Engineer: The target is the flagellar protein FlgN from Gammaproteobacteria: MTLATLMREELMEVERLQQWLQREYDALKARDLADLEQVVAEKQQCVDRLRALTDARLDYLKAQGIADARHWVSHVERLPVAERREIDTLWDALEQTAQQVRAQNEVNGAVIAASRNHVERTLAILHGRDSLDFLYDQDSRKVFGGRNQPIAKA

The starting nanobody, numbered sequentially along its chain, is: DVQLVESGGGSVQAGGSLRLSCAASGKTSSIRSMGWFRQAPGKEREGVAAGNVLSGLTYYADSVKGRFTVSLDNAENTVYLQMNSLKPEDTALYYCAAKLKGLMRLSSIDEIDYWGQGTQVTVSS

Modelled complex:
Amino acid sequence: MTLATLMREELMEVERLQQWLQREYDALKARDLADLEQVVAEKQQCVDRLRALTDARLDYLKAQGIADARHWVSHVERLPVAERREIDTLWDALEQTAQQVRAQNEVNGAVIAASRNHVERTLAILHGRDSLDFLYDQDSRKVFGGRNQPIAKA
Amino acid sequence: DVQLVESGGGSVQAGGSLRLSCAASGKTSSIRSMGWFRQAPGKEREGVAAGNVLSGLTYYADSVKGRFTVSLDNAENTVYLQMNSLKPEDTALYYCAAKLKGLMRLSSIDEIDYWGQGTQVTVSS
């Protein structure tokens, strides 16, 4: 398994989460409770898979001795130019998509909070706390390289 | 600049199949998503299917899931739409779409960067 392969899988899952968040928004606006129930469950499954993929990438980086941004830069600089370009492109896409996911989740949260429909709020709350913890991190960067991470000084 | 050229449209009886293709030319290396929208007479343009160049993710409007398949050939900068089990309500002008940044949203046309000229699909009962 290569780093690019892990990042591509991670990108696919964050994009699936984006799709479910958009569908959640649509279900809330239409007051479609059956669709909302399905969407909330699917969203949680996406979050679970995404967390597992993020862990796999972090384990891969650890196994390669990449503990901070400096090791990341050195690692990427040693790659063939084509591979380096692919990783940079995937990183930018991950950052951009994660920002869009967080923005949509905030919008959905506001719609839920304004809702007077108790069932809609209960369904979203039952799944939202676990599914949203990583989206609300004030350090919006959770990945070495292009993201803010605590740096371990040698 | 990017240019999109669709082909493969035509007339078919209900239950039949058609395959649309859309070739992109120009500055294609910056395209992140390609997909298909359609517009029936008197209706608004709606998303049908899309694919992401980087992740390979594909996704579909509910009305076409299980019947249509979108695929991307990144080497040829071409997106395909395989349409099976066609229904009269699939009759529409089908447009190729491309987006430079992010995921293509099937529920909105506002963020699409490039459009093709469209190819007509007509499904007779």

Analyst: Every structure and outcome here is a computed prediction, with no binding measured.

Engineer: The first round changes the nanobody by p.Leu54Val/p.Leu57Asn/p.Gly102Asp. What happens?

Analyst: It scores above the start and becomes the template. In CDR2, Val54 keeps leucine's packing against target Leu11 and Thr89 and adds a backbone hydrogen bond to Arg8. Asn57 gives up packing on target Glu15 and Arg16 but hydrogen-bonds to Glu15 and the Met12 backbone. In CDR3, Asp102 bonds to target Gln100. The pose shifts, and no single change can be credited.

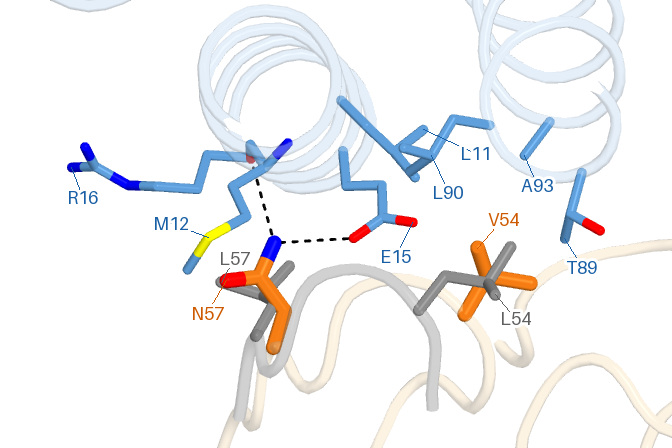
Changes p.Leu54Val/p.Leu57Asn near target Leu11, Met12, Glu15 and Thr89, with old side chains gray, new ones orange and target residues blue. Only one of the repeated predictions is pictured each time, with dashes for its possible hydrogen bonds; the text goes by what most predictions agree on, which may be fewer bonds.

Engineer: What about p.Asp102Gly, restoring the glycine?

Analyst: That is expected to help, and it carries forward. The bond to target Gln100 disappears, but the pose shifts and the binder's Arg32, in CDR1, gains one to target Thr97. Glycine may let the loop settle better, outweighing the lost bond.

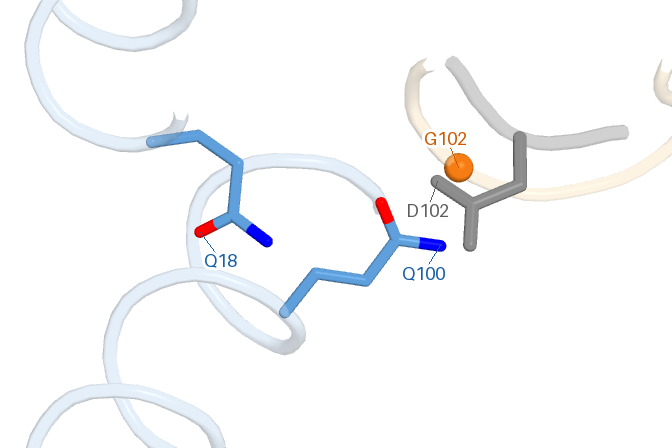
Change p.Asp102Gly with target Gln18 and Gln100.

Engineer: And p.Asn52Ser in CDR2?

Analyst: It is predicted to bind better, so the template takes it. Serine keeps asparagine's hydrogen bond to target Glu15 without packing against it. The smaller donor may ease the fit: framework Asp62 gains a salt bridge to target Arg23, and the binder's Gly102 backbone bonds to target Gln96.

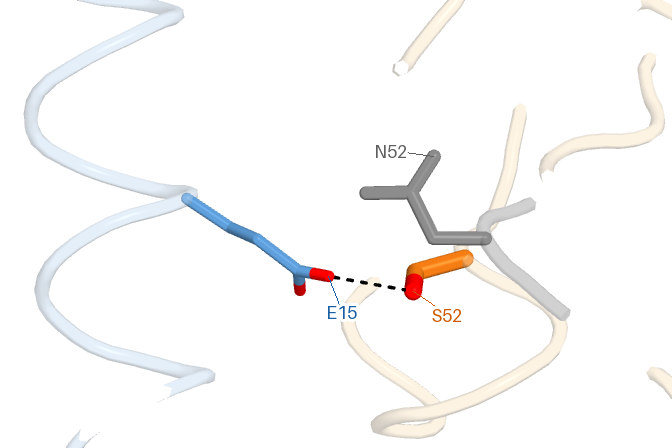
Change p.Asn52Ser with target Glu15.

Engineer: How does p.Ser55Thr/p.Tyr59Thr/p.Arg105Lys fare?

Analyst: The set is predicted to be tolerated, scoring about level, so the template stays. In CDR2, Thr55 retains serine's bond to target Glu15 and packs more widely, while Thr59 still rests on target Gln19. In CDR3, Lys105 only grazes target Gln22, where arginine packed, and Ser107 loses its bond to target Asp26. Gains and losses may cancel.

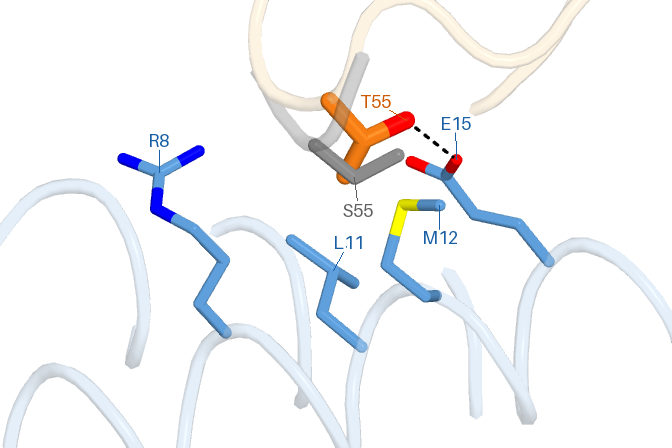
Change p.Ser55Thr with target Arg8, Leu11, Met12 and Glu15.

Engineer: What comes of p.Arg32Tyr/p.Val54Leu/p.Leu103His?

Analyst: It scores far below the template. Tyr32 hydrogen-bonds to target Glu15 and Thr97 but cannot supply arginine's salt bridge to Glu15. Leu54 loses valine's contacts with target Arg8 and Ala93. In CDR3, His103 trades packing on target Glu15 for bonds to Gln18 and Gln19. The lost charge pair is one plausible cause.

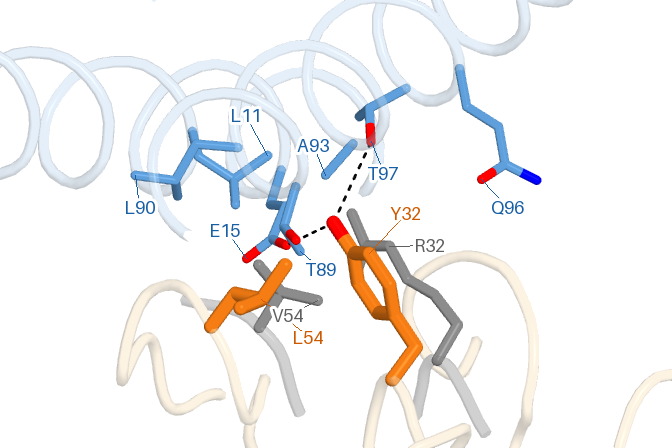
Changes p.Arg32Tyr/p.Val54Leu near target Leu11, Glu15, Ala93 and Thr97.

Engineer: And p.Ser52Arg/p.Val54Phe/p.Leu103Ile?

Analyst: This is predicted to be severely damaging. No reliable pose emerges, so there are no new contacts to interpret. Crowding is conceivable, since large side chains replace the serine at target Glu15 and the valine at target Leu11.

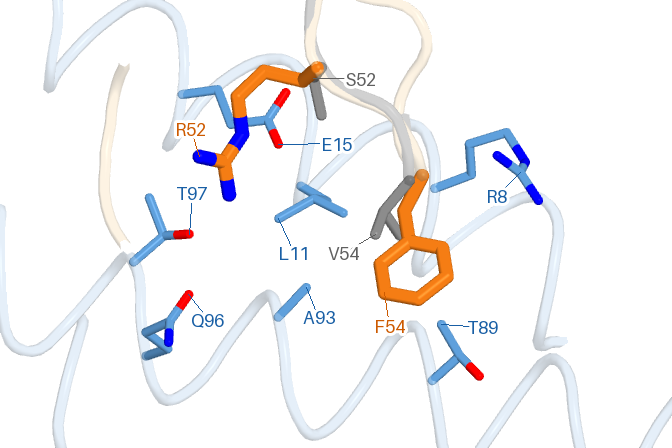
Changes p.Ser52Arg/p.Val54Phe laid onto the template's pose, near target Leu11, Glu15 and Thr89.

Engineer: What does p.Val54Leu/p.Leu103Gln/p.Ser107Asp do?

Analyst: It is expected to reduce affinity sharply. Asp107 puts a negative charge beside target Asp26, where serine made a hydrogen bond, which probably causes repulsion. Leu54 again loses target Arg8 and Ala93. Gln103 adds bonds to target Gln18 and the Glu15 backbone, but the binder's Arg32 and Asp62 both lose their salt bridges.

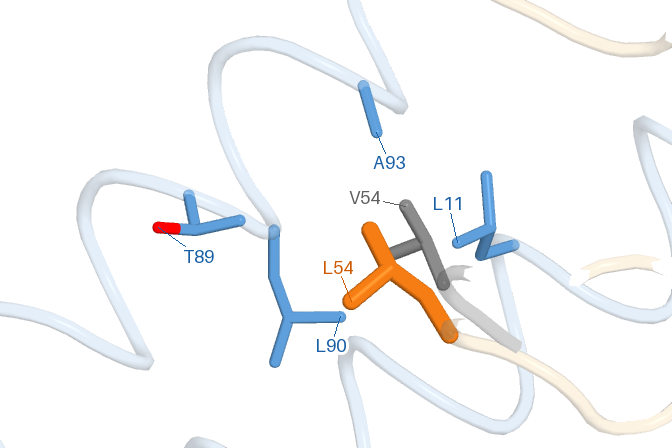
Change p.Val54Leu with target Leu11, Thr89, Leu90 and Ala93.

Engineer: How about p.Val54Leu/p.Leu103Lys/p.Arg105Asn?

Analyst: Binding is predicted to be much worse. All three replaced residues packed against the target, but the variant finds no dependable pose, so contacts cannot assign blame.

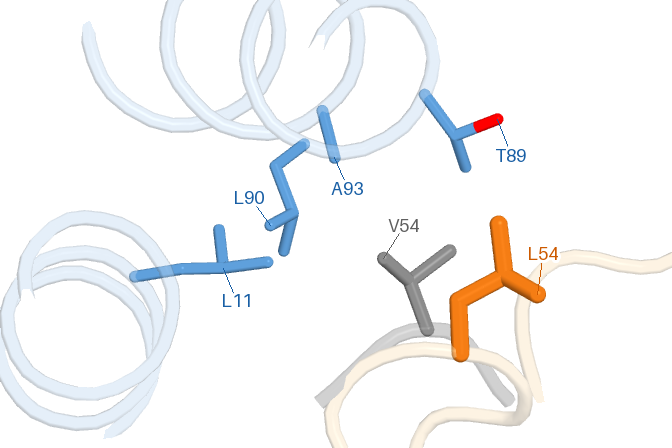
Change p.Val54Leu laid onto the template's pose, near target Leu11, Thr89, Leu90 and Ala93.

Engineer: And p.Leu103Lys alone?

Analyst: It too scores far below the template, with no trustworthy pose, so this change could account for the previous round by itself. Leucine packed against target Glu15. Lysine might seem a natural partner for that acid, but the spot appears to prefer leucine's nonpolar shape.

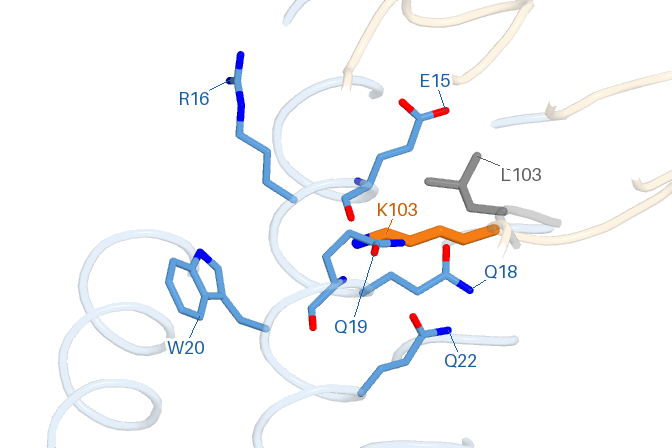
Change p.Leu103Lys laid onto the template's pose, near target Glu15, Gln18, Gln19 and Gln22.

Engineer: What about p.Lys101Ser in CDR3?

Analyst: That is expected to hurt. Lysine only brushed target Gln96 and Gln100, whereas serine bonds to target Asp92 in a different pose. Those faint original contacts do not explain the drop.

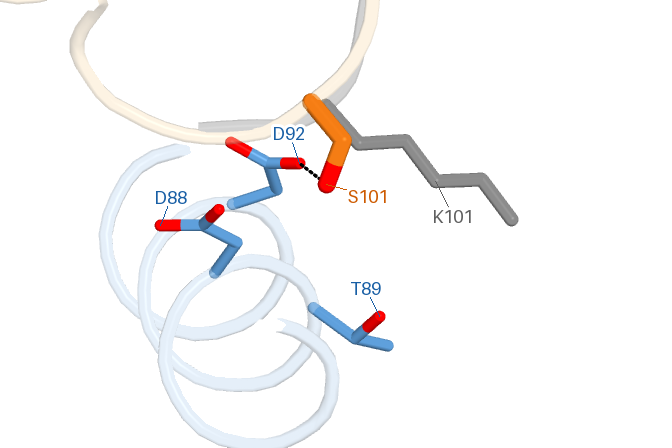
Change p.Lys101Ser, with the old binder laid onto the new pose, near target Asp88, Thr89 and Asp92.

Engineer: How does p.Tyr59Ala compare?

Analyst: It is predicted to bind worse. Alanine scarcely reaches target Gln19, and the binder's links to target Arg8, Arg23 and Thr97 disappear. Tyrosine and threonine both packed on Gln19, so enough side chain to rest there may steady the interface.

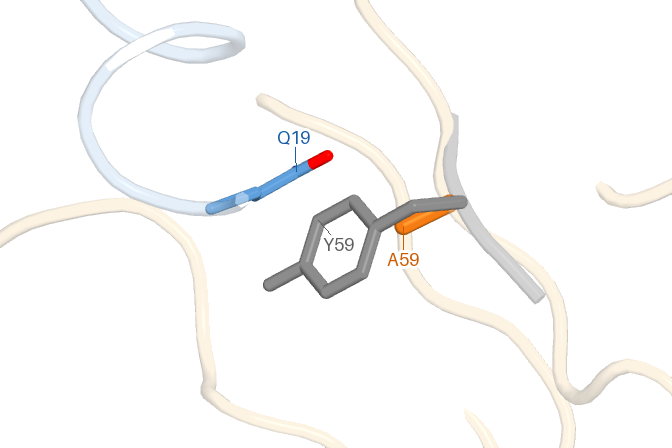
Change p.Tyr59Ala with target Gln19.

Engineer: And p.Arg32Lys?

Analyst: Affinity is expected to fall. Lysine keeps the charge but holds no stable target contact. Arginine's longer reach and multiple donors probably let it engage target Glu15 and Thr97 together.

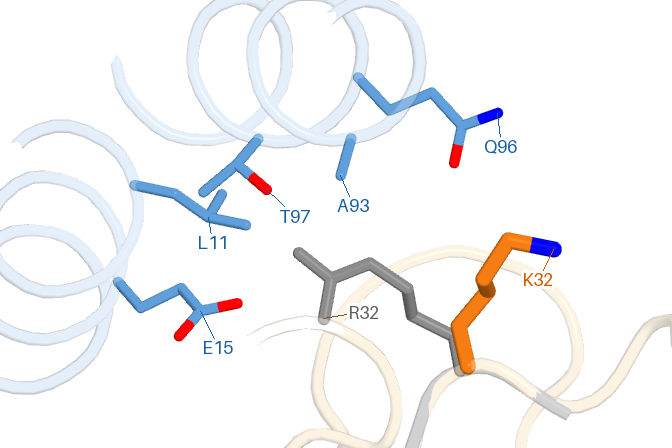
Change p.Arg32Lys near target Glu15, Ala93 and Thr97.

Engineer: What about p.Arg32Leu?

Analyst: It is predicted to be highly damaging. Leucine can form neither of arginine's polar links and merely skims target Ala93, Gln96 and Thr97. The binder's Asp62 also loses its salt bridge. This supports a need for both charge and reach at position 32.

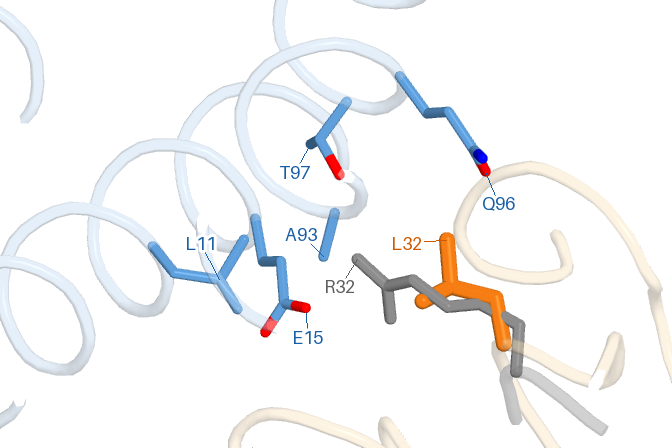
Change p.Arg32Leu near target Glu15, Ala93, Gln96 and Thr97.

Engineer: How does p.Ser52Tyr/p.Val54Phe/p.Arg105Gln fare?

Analyst: It is expected to hurt badly. Tyr52 packs on target Glu15 but hydrogen-bonds to Gln19 instead. Phe54 loses target Leu11 and Arg8, and Gln105 has only glancing contact with target Gln22. The rings may be too bulky for these sites, though neither is tested alone.

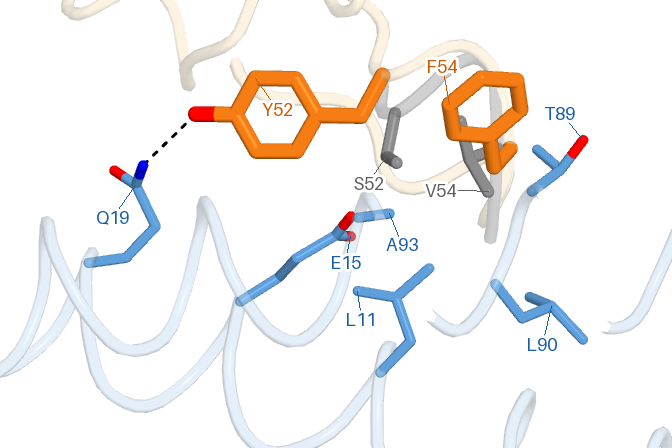
Changes p.Ser52Tyr/p.Val54Phe near target Leu11, Glu15, Gln19 and Thr89.

Engineer: And p.Met34Leu/p.Asn57Phe/p.Tyr59Phe?

Analyst: This is expected to enhance affinity and becomes the template. Phe57 gives up asparagine's bond to the target's Met12 backbone but lies across Met12, Glu15, Arg16 and Gln19, whose side chains offer nonpolar stretches to a ring. Phe59 keeps the packing on target Gln19, and neither residue at CDR1 position 34 makes steady contact. Phe57 is the likeliest contributor, but it is not isolated.

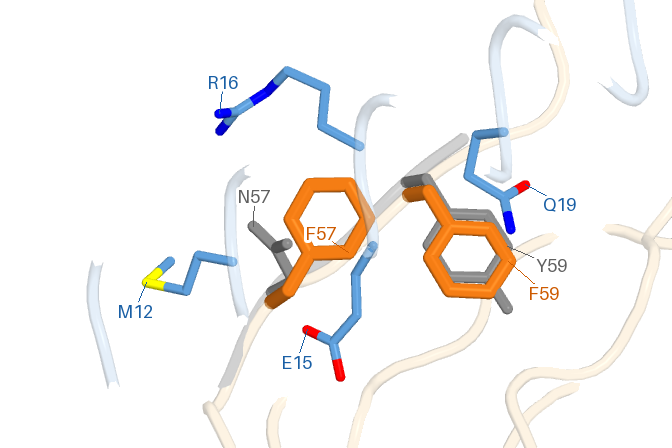
Changes p.Asn57Phe/p.Tyr59Phe with target Met12, Glu15, Arg16 and Gln19.

Engineer: What happens with p.Val54Ser/p.Phe57Thr/p.Lys101Ser?

Analyst: It scores far below the new template and binds in another predicted pose. Ser54 bonds to target Glu95, Ser101 bonds to Asp92, and Thr57 hardly meets Ala69 and Ser140. Losing the valine and phenylalanine packing may unseat CDR2, although p.Lys101Ser also altered the pose alone.

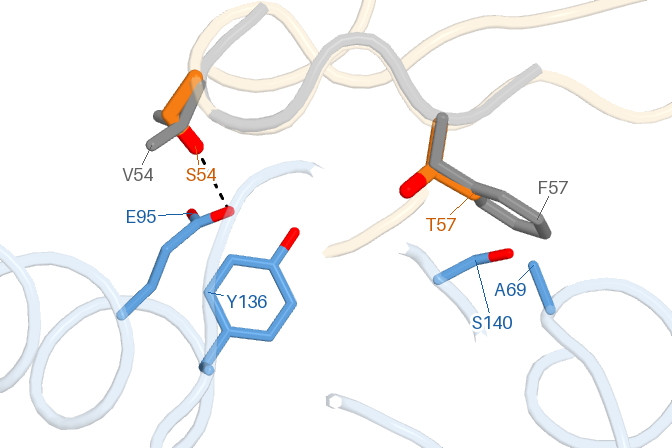
Changes p.Val54Ser/p.Phe57Thr, with the old binder laid onto the new pose, near target Ala69, Glu95 and Ser140.

Engineer: Which design is best overall?

Analyst: The one carrying p.Met34Leu/p.Asn52Ser/p.Leu54Val/p.Leu57Phe/p.Tyr59Phe, which scores far above the start with a confidently predicted interface: DVQLVESGGGSVQAGGSLRLSCAASGKTSSIRSLGWFRQAPGKEREGVAAGSVVSGFTFYADSVKGRFTVSLDNAENTVYLQMNSLKPEDTALYYCAAKLKGLMRLSSIDEIDYWGQGTQVTVSS

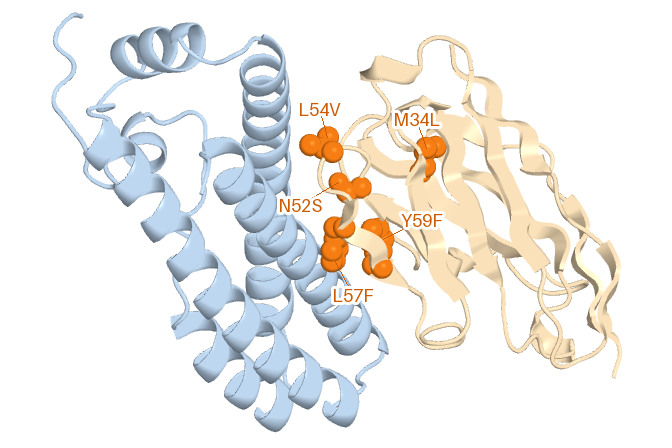
The final complex, with the target pale blue, the binder pale orange and side chains that differ from the start as orange spheres.

Engineer: What does this target want from a binder?

Analyst: The predictions favor a binder centred on the target's helical Glu15, with Arg32 supplying a salt bridge, small donors at 52 and 55 supplying hydrogen bonds, and Leu103 packing against it. Around that, they favor compact Val54 against target Leu11, Thr89, Leu90 and Ala93, Phe57 across the Met12 to Gln19 surface, and enough bulk at 59 to reach Gln19. The binder's Asp62, Arg105 and Ser107 meet target Arg23, Gln22 and Asp26 respectively, and Lys101 and Gly102 are worth keeping.

They disfavor replacing Arg32, even with lysine, and placing lysine at 103 or alanine at 59. Bulky residues at 52 or 54 and an acid at 107 also look unfavorable, though that evidence comes from combined changes.